Sequence edits to a minibinder against a Stappiaceae phosphoglycolate phosphatase

The starting design is a 63-residue minibinder that meets its target, a phosphoglycolate phosphatase from Stappiaceae, with its first helix and first strand. The structures and outcomes described here are all computed, and no binding has been measured.

Target sequence: MIMFDFDGVISDSKEVCLEACRAAAREQDERVAIGDDAFSDLDPLTFEALAIRHALKPDAFAASVANHVSQRADLCQPFGGIPEMIAEISGQHELAVISASHSRVIRSFLVRHGLIEKFLHVIGGDTPGNKAEKIANLKKTAGGSSHAFVGDAVSDMQAGQACELPVIAVTWGWQPRGRLEEENPDHIVTSPQELSEVIRGISVSTEGASL

Starting binder sequence: GITAEDKIKVYDEVDDRFEDKPDAKILLILMRKTSEDKIRVTVLYKNKDGEEKEEEFEVEVER

A model of the two together, with the target as the first chain:
């Protein structure tokens, strides 16, 4: 099973999320300014962590961001080449999304862009647990299949490694390549085509390797 | 297999069944096509008391 983060991997959502964060911040404190680089060094990459950095109430901030994102979700497009990459790998691998975004937002995006049938599981921020726990639970359901985690954040690298998965860092997302390199991912890819090439190199049959 | 239209119907049915359980936290939704026009859905969730529960039902889908 290939597990994907959503925002900054599949969805080109950074600007929508920044505007949602600015709106949510103004509801609590009009003096708080959320810069264009707000996500670049955030660890973990969560709206709660951003709220804490700005001395805002984390739960109310994250809930407000989710609400603002849902109102603007139709503005989000897949990164160029992502639909093609998903189509190329879905014949060989079961696919899942694991994201801090609400599962309804993720599903609506996948429906709108004709991708929902490609994904076996969609696990959002509305499911309890941290990202590593969610990865571990899906790993149990997939049986003997090969697994990998694809992310754009330091916390994605750490979550996949904690579950002993191969980790693939994408360079087109919210956090810079230099930050991702420090986590020693198994692969770093610069385009959806390169991502497809790496994933297709992962065997769906591990019975010969695991025996 | 399970089409985009089938999945939309399943997710709508799950939302409808959980409308009166606002404190429930869905953990996983499992889908299995049992015939050309039926999908068996298993919803794993935590109730308001933190207990893990399972709800199973069938969704009729169009040809």
């Amino acid at each position: 099973m290939i597990m994907f983060d959503f925002d900054g991997v599949i969805s080109d959502s950074k600007e929508v999320c920044l505007e949602a964060c600015r709106a949510a911040a103004r509801e609590q404190d009009e003096r708080v300014a959320i810069g264009d680089d707000a996500f670049s060094d955030l660890d973990p990459l969560t709206f709660e962590a951003l709220a804490i950095r700005h001395a805002l109430k984390p739960d109310a901030f994250a809930a407000s961001v989710a609400n603002h994102v849902s109102q603007r979700a139709d503005l989000c497009q897949p990164f160029g080449g992502i639909p093609e990459m998903i189509a190329e790998i879905s014949g060989q691998h079961e696919l899942a999304v694991i994201s801090a975004s609400h599962s309804r937002v993720i599903r609506s995006f996948l429906v709108r862009h004709g991708l929902i049938e490609k994904f076996l599981h969609v696990i959002g921020g509305d499911t309890p647990g941290n990202k590593a726990e969610k990865i571990a639970n899906l790993k149990k359901t997939a049986g003997g299949s090969s697994h990998a985690f694809v992310g754009d954040a330091v916390s994605d690298m750490q979550a996949g490694q904690a579950c002993e998965l191969p980790v693939i860092a994408v360079t087109w997302g919210w956090q810079p390549r230099g930050r991702l390199e420090e986590e020693n991912p198994d692969h770093i890819v610069t385009s959806p085509q390169e991502l497809s090439e790496v994933i297709r190199g992962i065997s769906v049959s591990t019975e010969g390797a695991s025996l | 297999g399970i089409t985009a239209e089938d999945k939309i119907k399943v997710y709508d049915e799950v939302d409808d069944r959980f409308e009166d359980k606002p404190d429930a936290k869905i953990l996983l939704i499992l889908m299995r096509k049992t015939s050309e026009d039926k999908i068996r859905v298993t919803v794993l969730y935590k109730n308001k008391d933190g207990e893990e529960k399972e709800e199973e039902f069938e969704v009729e889908v169009e040809r």

On the binder's helix, K7 hydrogen bonds to the backbone of target I116, E117 and F119 and lies against I116 and E117. Binder I8 rests on target V111, and Y11 on target R107 and I116. On the binder's strand, K25 and L27 contact target P128, the backbone of I26 hydrogen bonds to target T127, and L28 leans on target H121. Edits always refer to the binder, and each variant is compared with its parent, the best design up to that point.

Variant I26T/I39V changes I26, with its backbone bond to target T127, and I39, a second-strand residue with no lasting target contact. It is predicted to bind far worse, and no reliable bound arrangement emerges. Threonine can make the same backbone bond, so the cost may come from weakening the binder's own hydrophobic packing, though neither edit can be singled out.

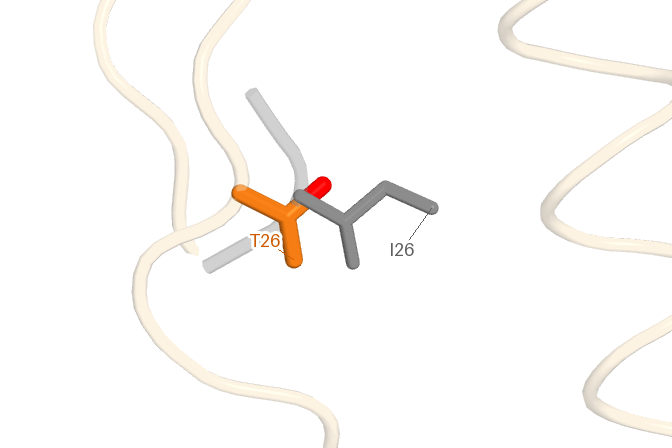
The I26T edit, with the old side chain in gray and the new one in orange; target residues, blue in these close-ups, are too distant to be drawn here. Only one of the repeated predictions is pictured each time, with dashes for its possible hydrogen bonds; only those that persist from model to model count as bonds in the text.

M31K/E51K puts lysines in the first and third strands, replacing residues that have no regular contact with the target. Computed binding goes down sharply, and the binder's placement becomes uncertain. No lost contact explains this. The pair makes the binder more positive, which may be unfavorable near a site containing target R104 and R107.

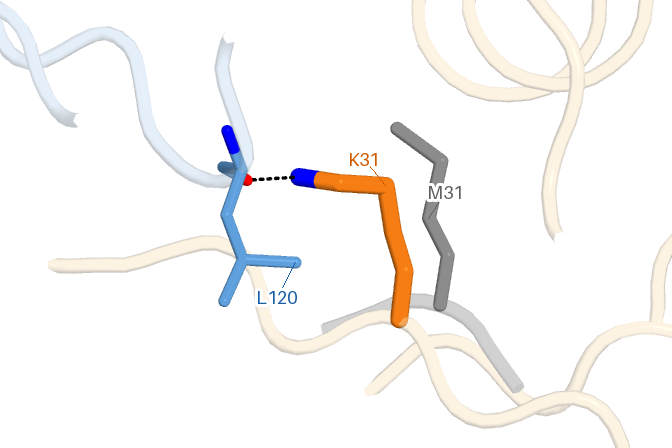
The M31K edit, shown with target L120.

V10S/D20L alters two residues of the first helix, neither in steady contact with the target. This variant is predicted to bind better and becomes the parent. S10 and L20 also stay out of the interface, but binder D15 gains a salt bridge to target R107. A small adjustment of the helix could bring these opposite charges together, although which edit is responsible is unknown.

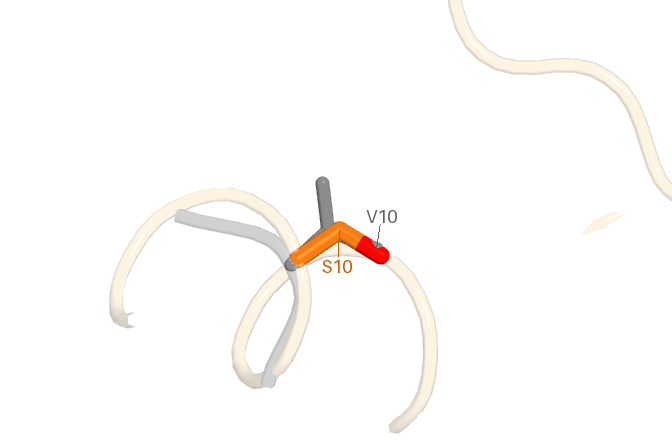
The V10S edit, with no target residue near enough to draw.

K7I/Y11W/D15Y replaces the lysine bonded to the backbone of target I116 and F119, the tyrosine lying on R107 and I116, and the aspartate that in this parent forms salt bridges with both R104 and R107. The combination is predicted to destabilize the complex severely, leaving no dependable model of the interface. Isoleucine has no side-chain hydrogen bond donor, tryptophan needs more room, and tyrosine lacks the negative charge. Any of these could account for the loss.

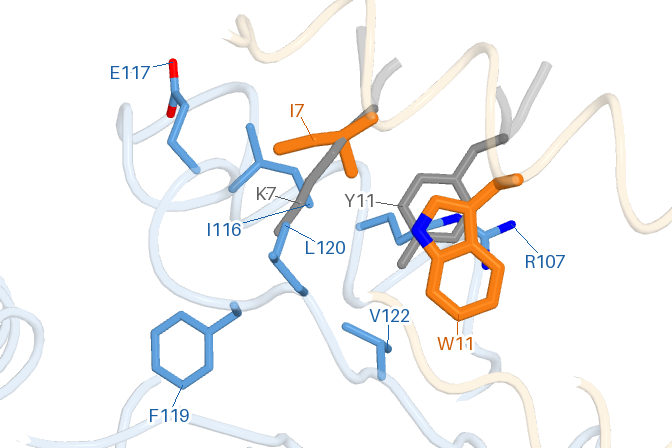
The K7I and Y11W edits, shown with target R107, I116, E117, F119, L120 and V122.

I8V/K21M/N47D shortens the side chain resting on target V111 and changes a loop residue and a second-strand residue that lack stable target contacts. Computed binding goes up, and all three edits are carried forward. V8 keeps the contact with V111, so a smaller hydrophobic group appears sufficient there, while M21 and D47 remain outside the interface. The binder's more negative net charge may suit the target's arginines, but the contacts do not identify a cause.

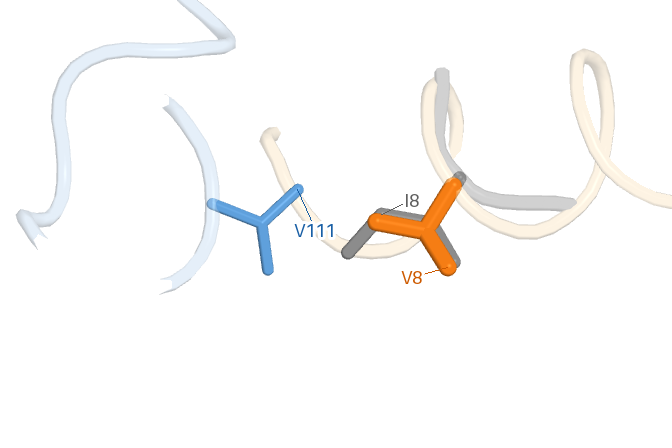
The I8V edit, shown with target V111.

L30M changes a first-strand leucine that only grazes target H121. The edit is predicted to be tolerated, with essentially no change in binding, and the parent keeps its leucine. Methionine brushes H121 just as lightly, which suggests that either hydrophobic side chain serves at this peripheral position.

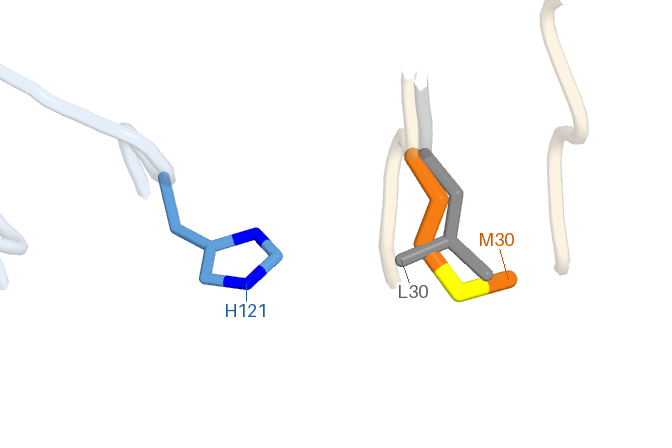
The L30M edit, shown with target H121.

L28Q replaces the nearby leucine that sits directly against target H121. This single edit is predicted to be highly damaging, and the binder no longer takes up a well-defined position. Leucine offers a nonpolar surface to the histidine ring. Glutamine is of similar size, but its amide probably pays for being shielded from water without finding a hydrogen bond partner.

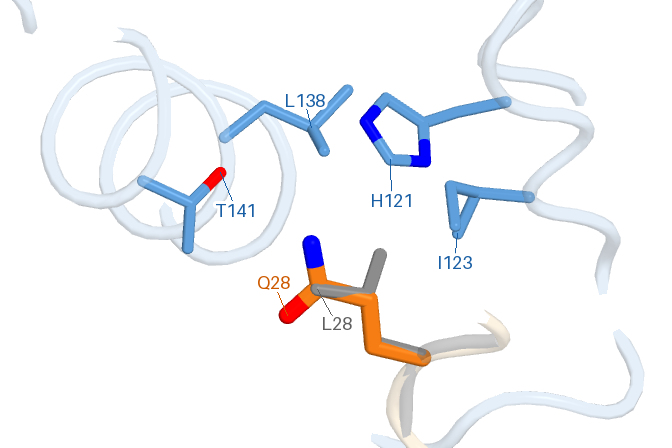
The L28Q edit, laid onto the earlier design's pose, with target H121, I123, L138 and T141.

Y11F/D15L removes the hydroxyl from the tyrosine contacting target R107 and I116, and replaces the aspartate that lies against R104 and pairs with both arginines. The variant is predicted to bind much worse, with no trustworthy docked structure. Loss of the salt bridges is a plausible cause, since leucine cannot balance the arginines' charge. The missing hydroxyl may also matter, and this pairing cannot separate the two.

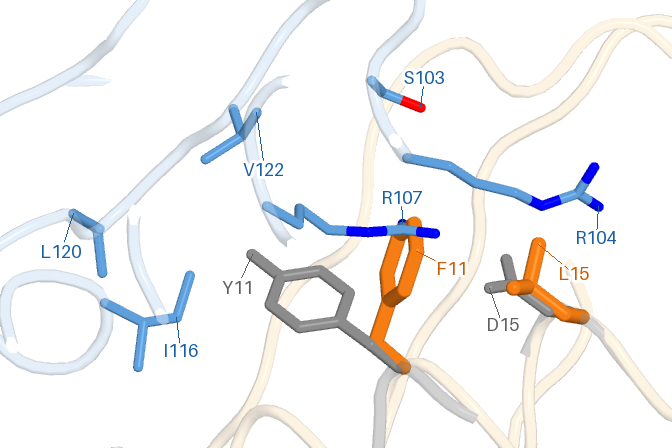
The Y11F and D15L edits, laid onto the earlier design's pose, with target S103, R104, R107, I116, L120 and V122.

K7H changes only the lysine, which in this parent bonds to the backbone of target I116, E117 and F119. Computed binding falls steeply, and the modelled interface is no longer reliable. Lysine's long, flexible chain can carry a charged amino group to the backbone carbonyls exposed at the end of a target helix. Histidine is shorter, stiffer and mostly neutral, so it probably cannot reproduce this capping interaction.

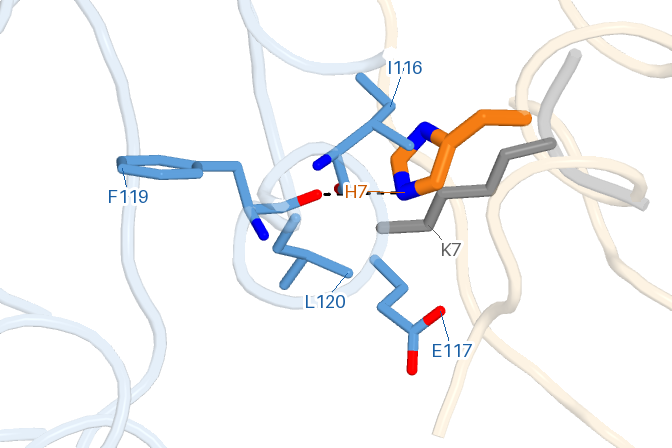
The K7H edit, shown with target I116, E117, F119 and L120.

K7I/I26S combines an edit at that same lysine with one at the strand residue whose backbone bonds to target T127. The pair is predicted to destabilize the complex greatly, and no convincing binding mode is found. Given the result for histidine, losing the lysine could be enough on its own. Serine also removes most of the hydrophobic bulk at position 26, which may add to the cost.

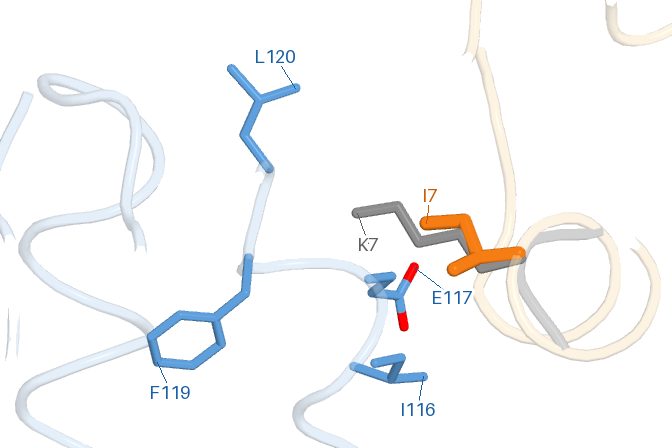
The K7I edit, laid onto the earlier design's pose, with target I116, E117, F119 and L120.

A4L/Y11R enlarges an alanine that lightly brushes target I116 and E117, and replaces the tyrosine resting on R107 and I116. It is predicted to bind far worse, and the binder's position cannot be assigned with confidence. Arginine would put a positive charge beside target R107, and leucine might crowd the neighboring surface. Tyrosine has now been exchanged for tryptophan, phenylalanine and arginine, always alongside other edits, so its importance is suggested but not isolated.

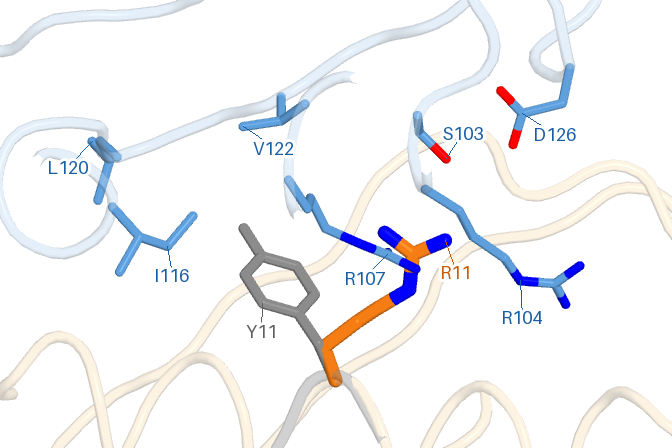
The Y11R edit, laid onto the earlier design's pose, with target S103, R104, R107, I116, L120, V122 and D126.

D6E lengthens an acidic side chain on the first helix that has no persistent target contact. The edit is predicted to be advantageous and joins the parent. E6 forms no steady contact either, and neighboring K7 loses its hydrogen bond to the backbone of target E117, so the contacts do not explain the gain. Glutamate generally favors a helix more than aspartate does, and may steady the segment that presents K7.

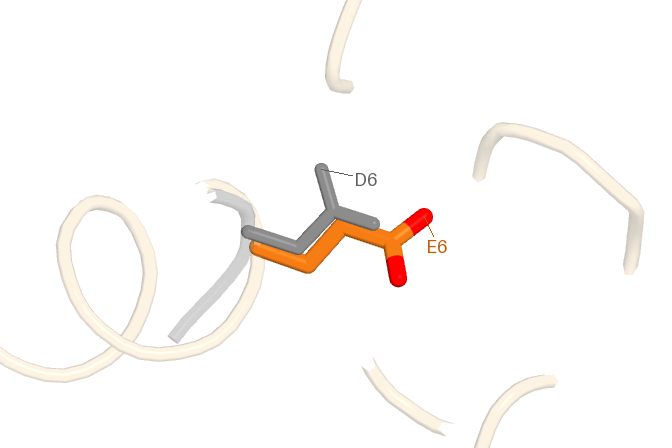
The D6E edit, with no target residue within drawing range.

M31K, now without E51K, again replaces a strand methionine that has no regular target contact. Computed binding drops heavily, and the complex has no well-supported geometry. This edit is thus sufficient for a large loss in the current parent and could explain the earlier double variant. The methionine may support the binder's fold, or a charge may be unwelcome near the hydrophobic target residues V111 and I116.

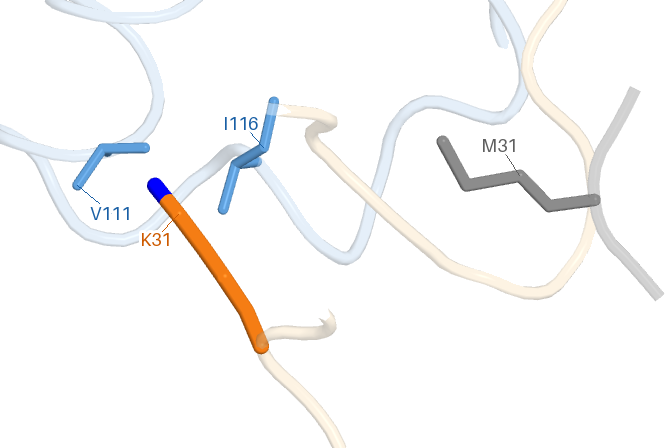
The M31K edit, laid onto the earlier design's pose, with target V111 and I116.

I2L/E19A/I26T changes a loop residue that skims target E117, a helix glutamate without lasting target contact, and the isoleucine whose backbone bonds to T127. Together they are predicted to be very damaging, and the binder finds no reliable placement. Every variant with a small polar residue at position 26 has fared poorly, consistent with a structural role for isoleucine, but each also carries other edits.

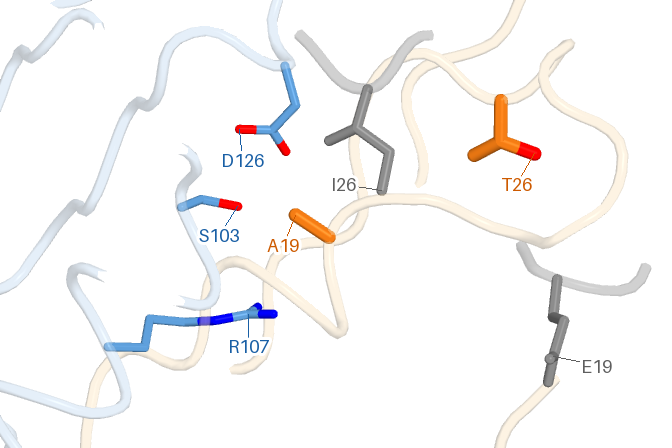
The I26T and E19A edits, laid onto the earlier design's pose, with target S103, R107 and D126.

D16A removes an aspartate that follows D15 on the helix and has no steady target contact of its own. The variant is predicted to bind far worse, with no credible bound structure. The contacts offer no explanation. D16 may contribute longer-range attraction to the target's arginines or help hold the binder's shape.

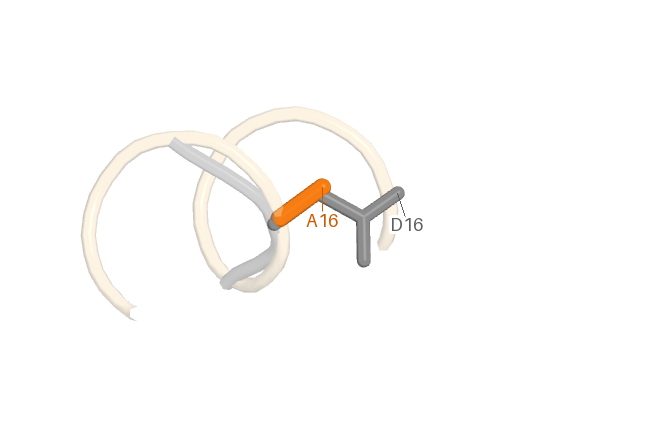
The D16A edit, with no target residue close enough to appear.

The best design overall is the D6E variant, which differs from the start by D6E/I8V/V10S/D20L/K21M/N47D. It is predicted to bind far better than the starting design, and its interface is modelled with confidence. Of the edited residues, only V8 is in steady contact with the target.

Final binder sequence: GITAEEKVKSYDEVDDRFELMPDAKILLILMRKTSEDKIRVTVLYKDKDGEEKEEEFEVEVER

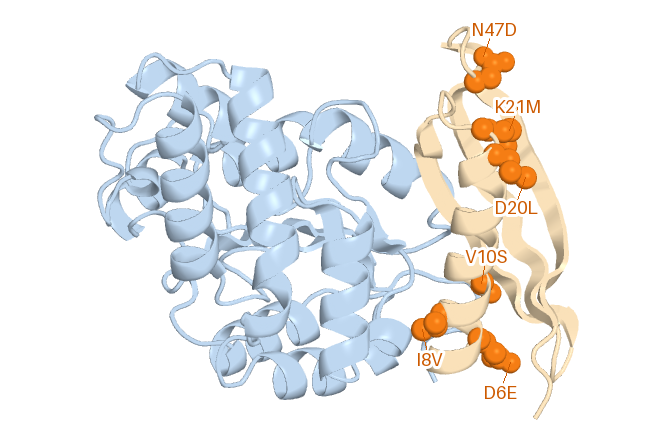
The whole final complex, with the target in pale blue, the binder in pale orange and side chains that differ from the start as orange spheres.

For this target, the predictions favor a binder helix with a lysine at position 7 to reach the backbone of target I116 and F119, and a compact hydrophobic residue at 8 against V111. They also favor keeping tyrosine at 11 against target R107 and aspartate at 15 to pair with R104 and R107, though neither was edited alone. On the binder's strand, the favored arrangement has K25 and L27 against target P128, the backbone of I26 bonded to T127, and a nonpolar leucine at 28 against H121, while position 30 accepts leucine or methionine.

The clearest changes to avoid are histidine at 7, glutamine at 28, lysine at 31 and alanine at 16, with weaker evidence against small polar residues at 26. The predicted gains come from variants that preserve the main contacts and mostly edit residues outside the interface, but positions 16 and 31 show that a residue without a steady target contact is not necessarily free to change.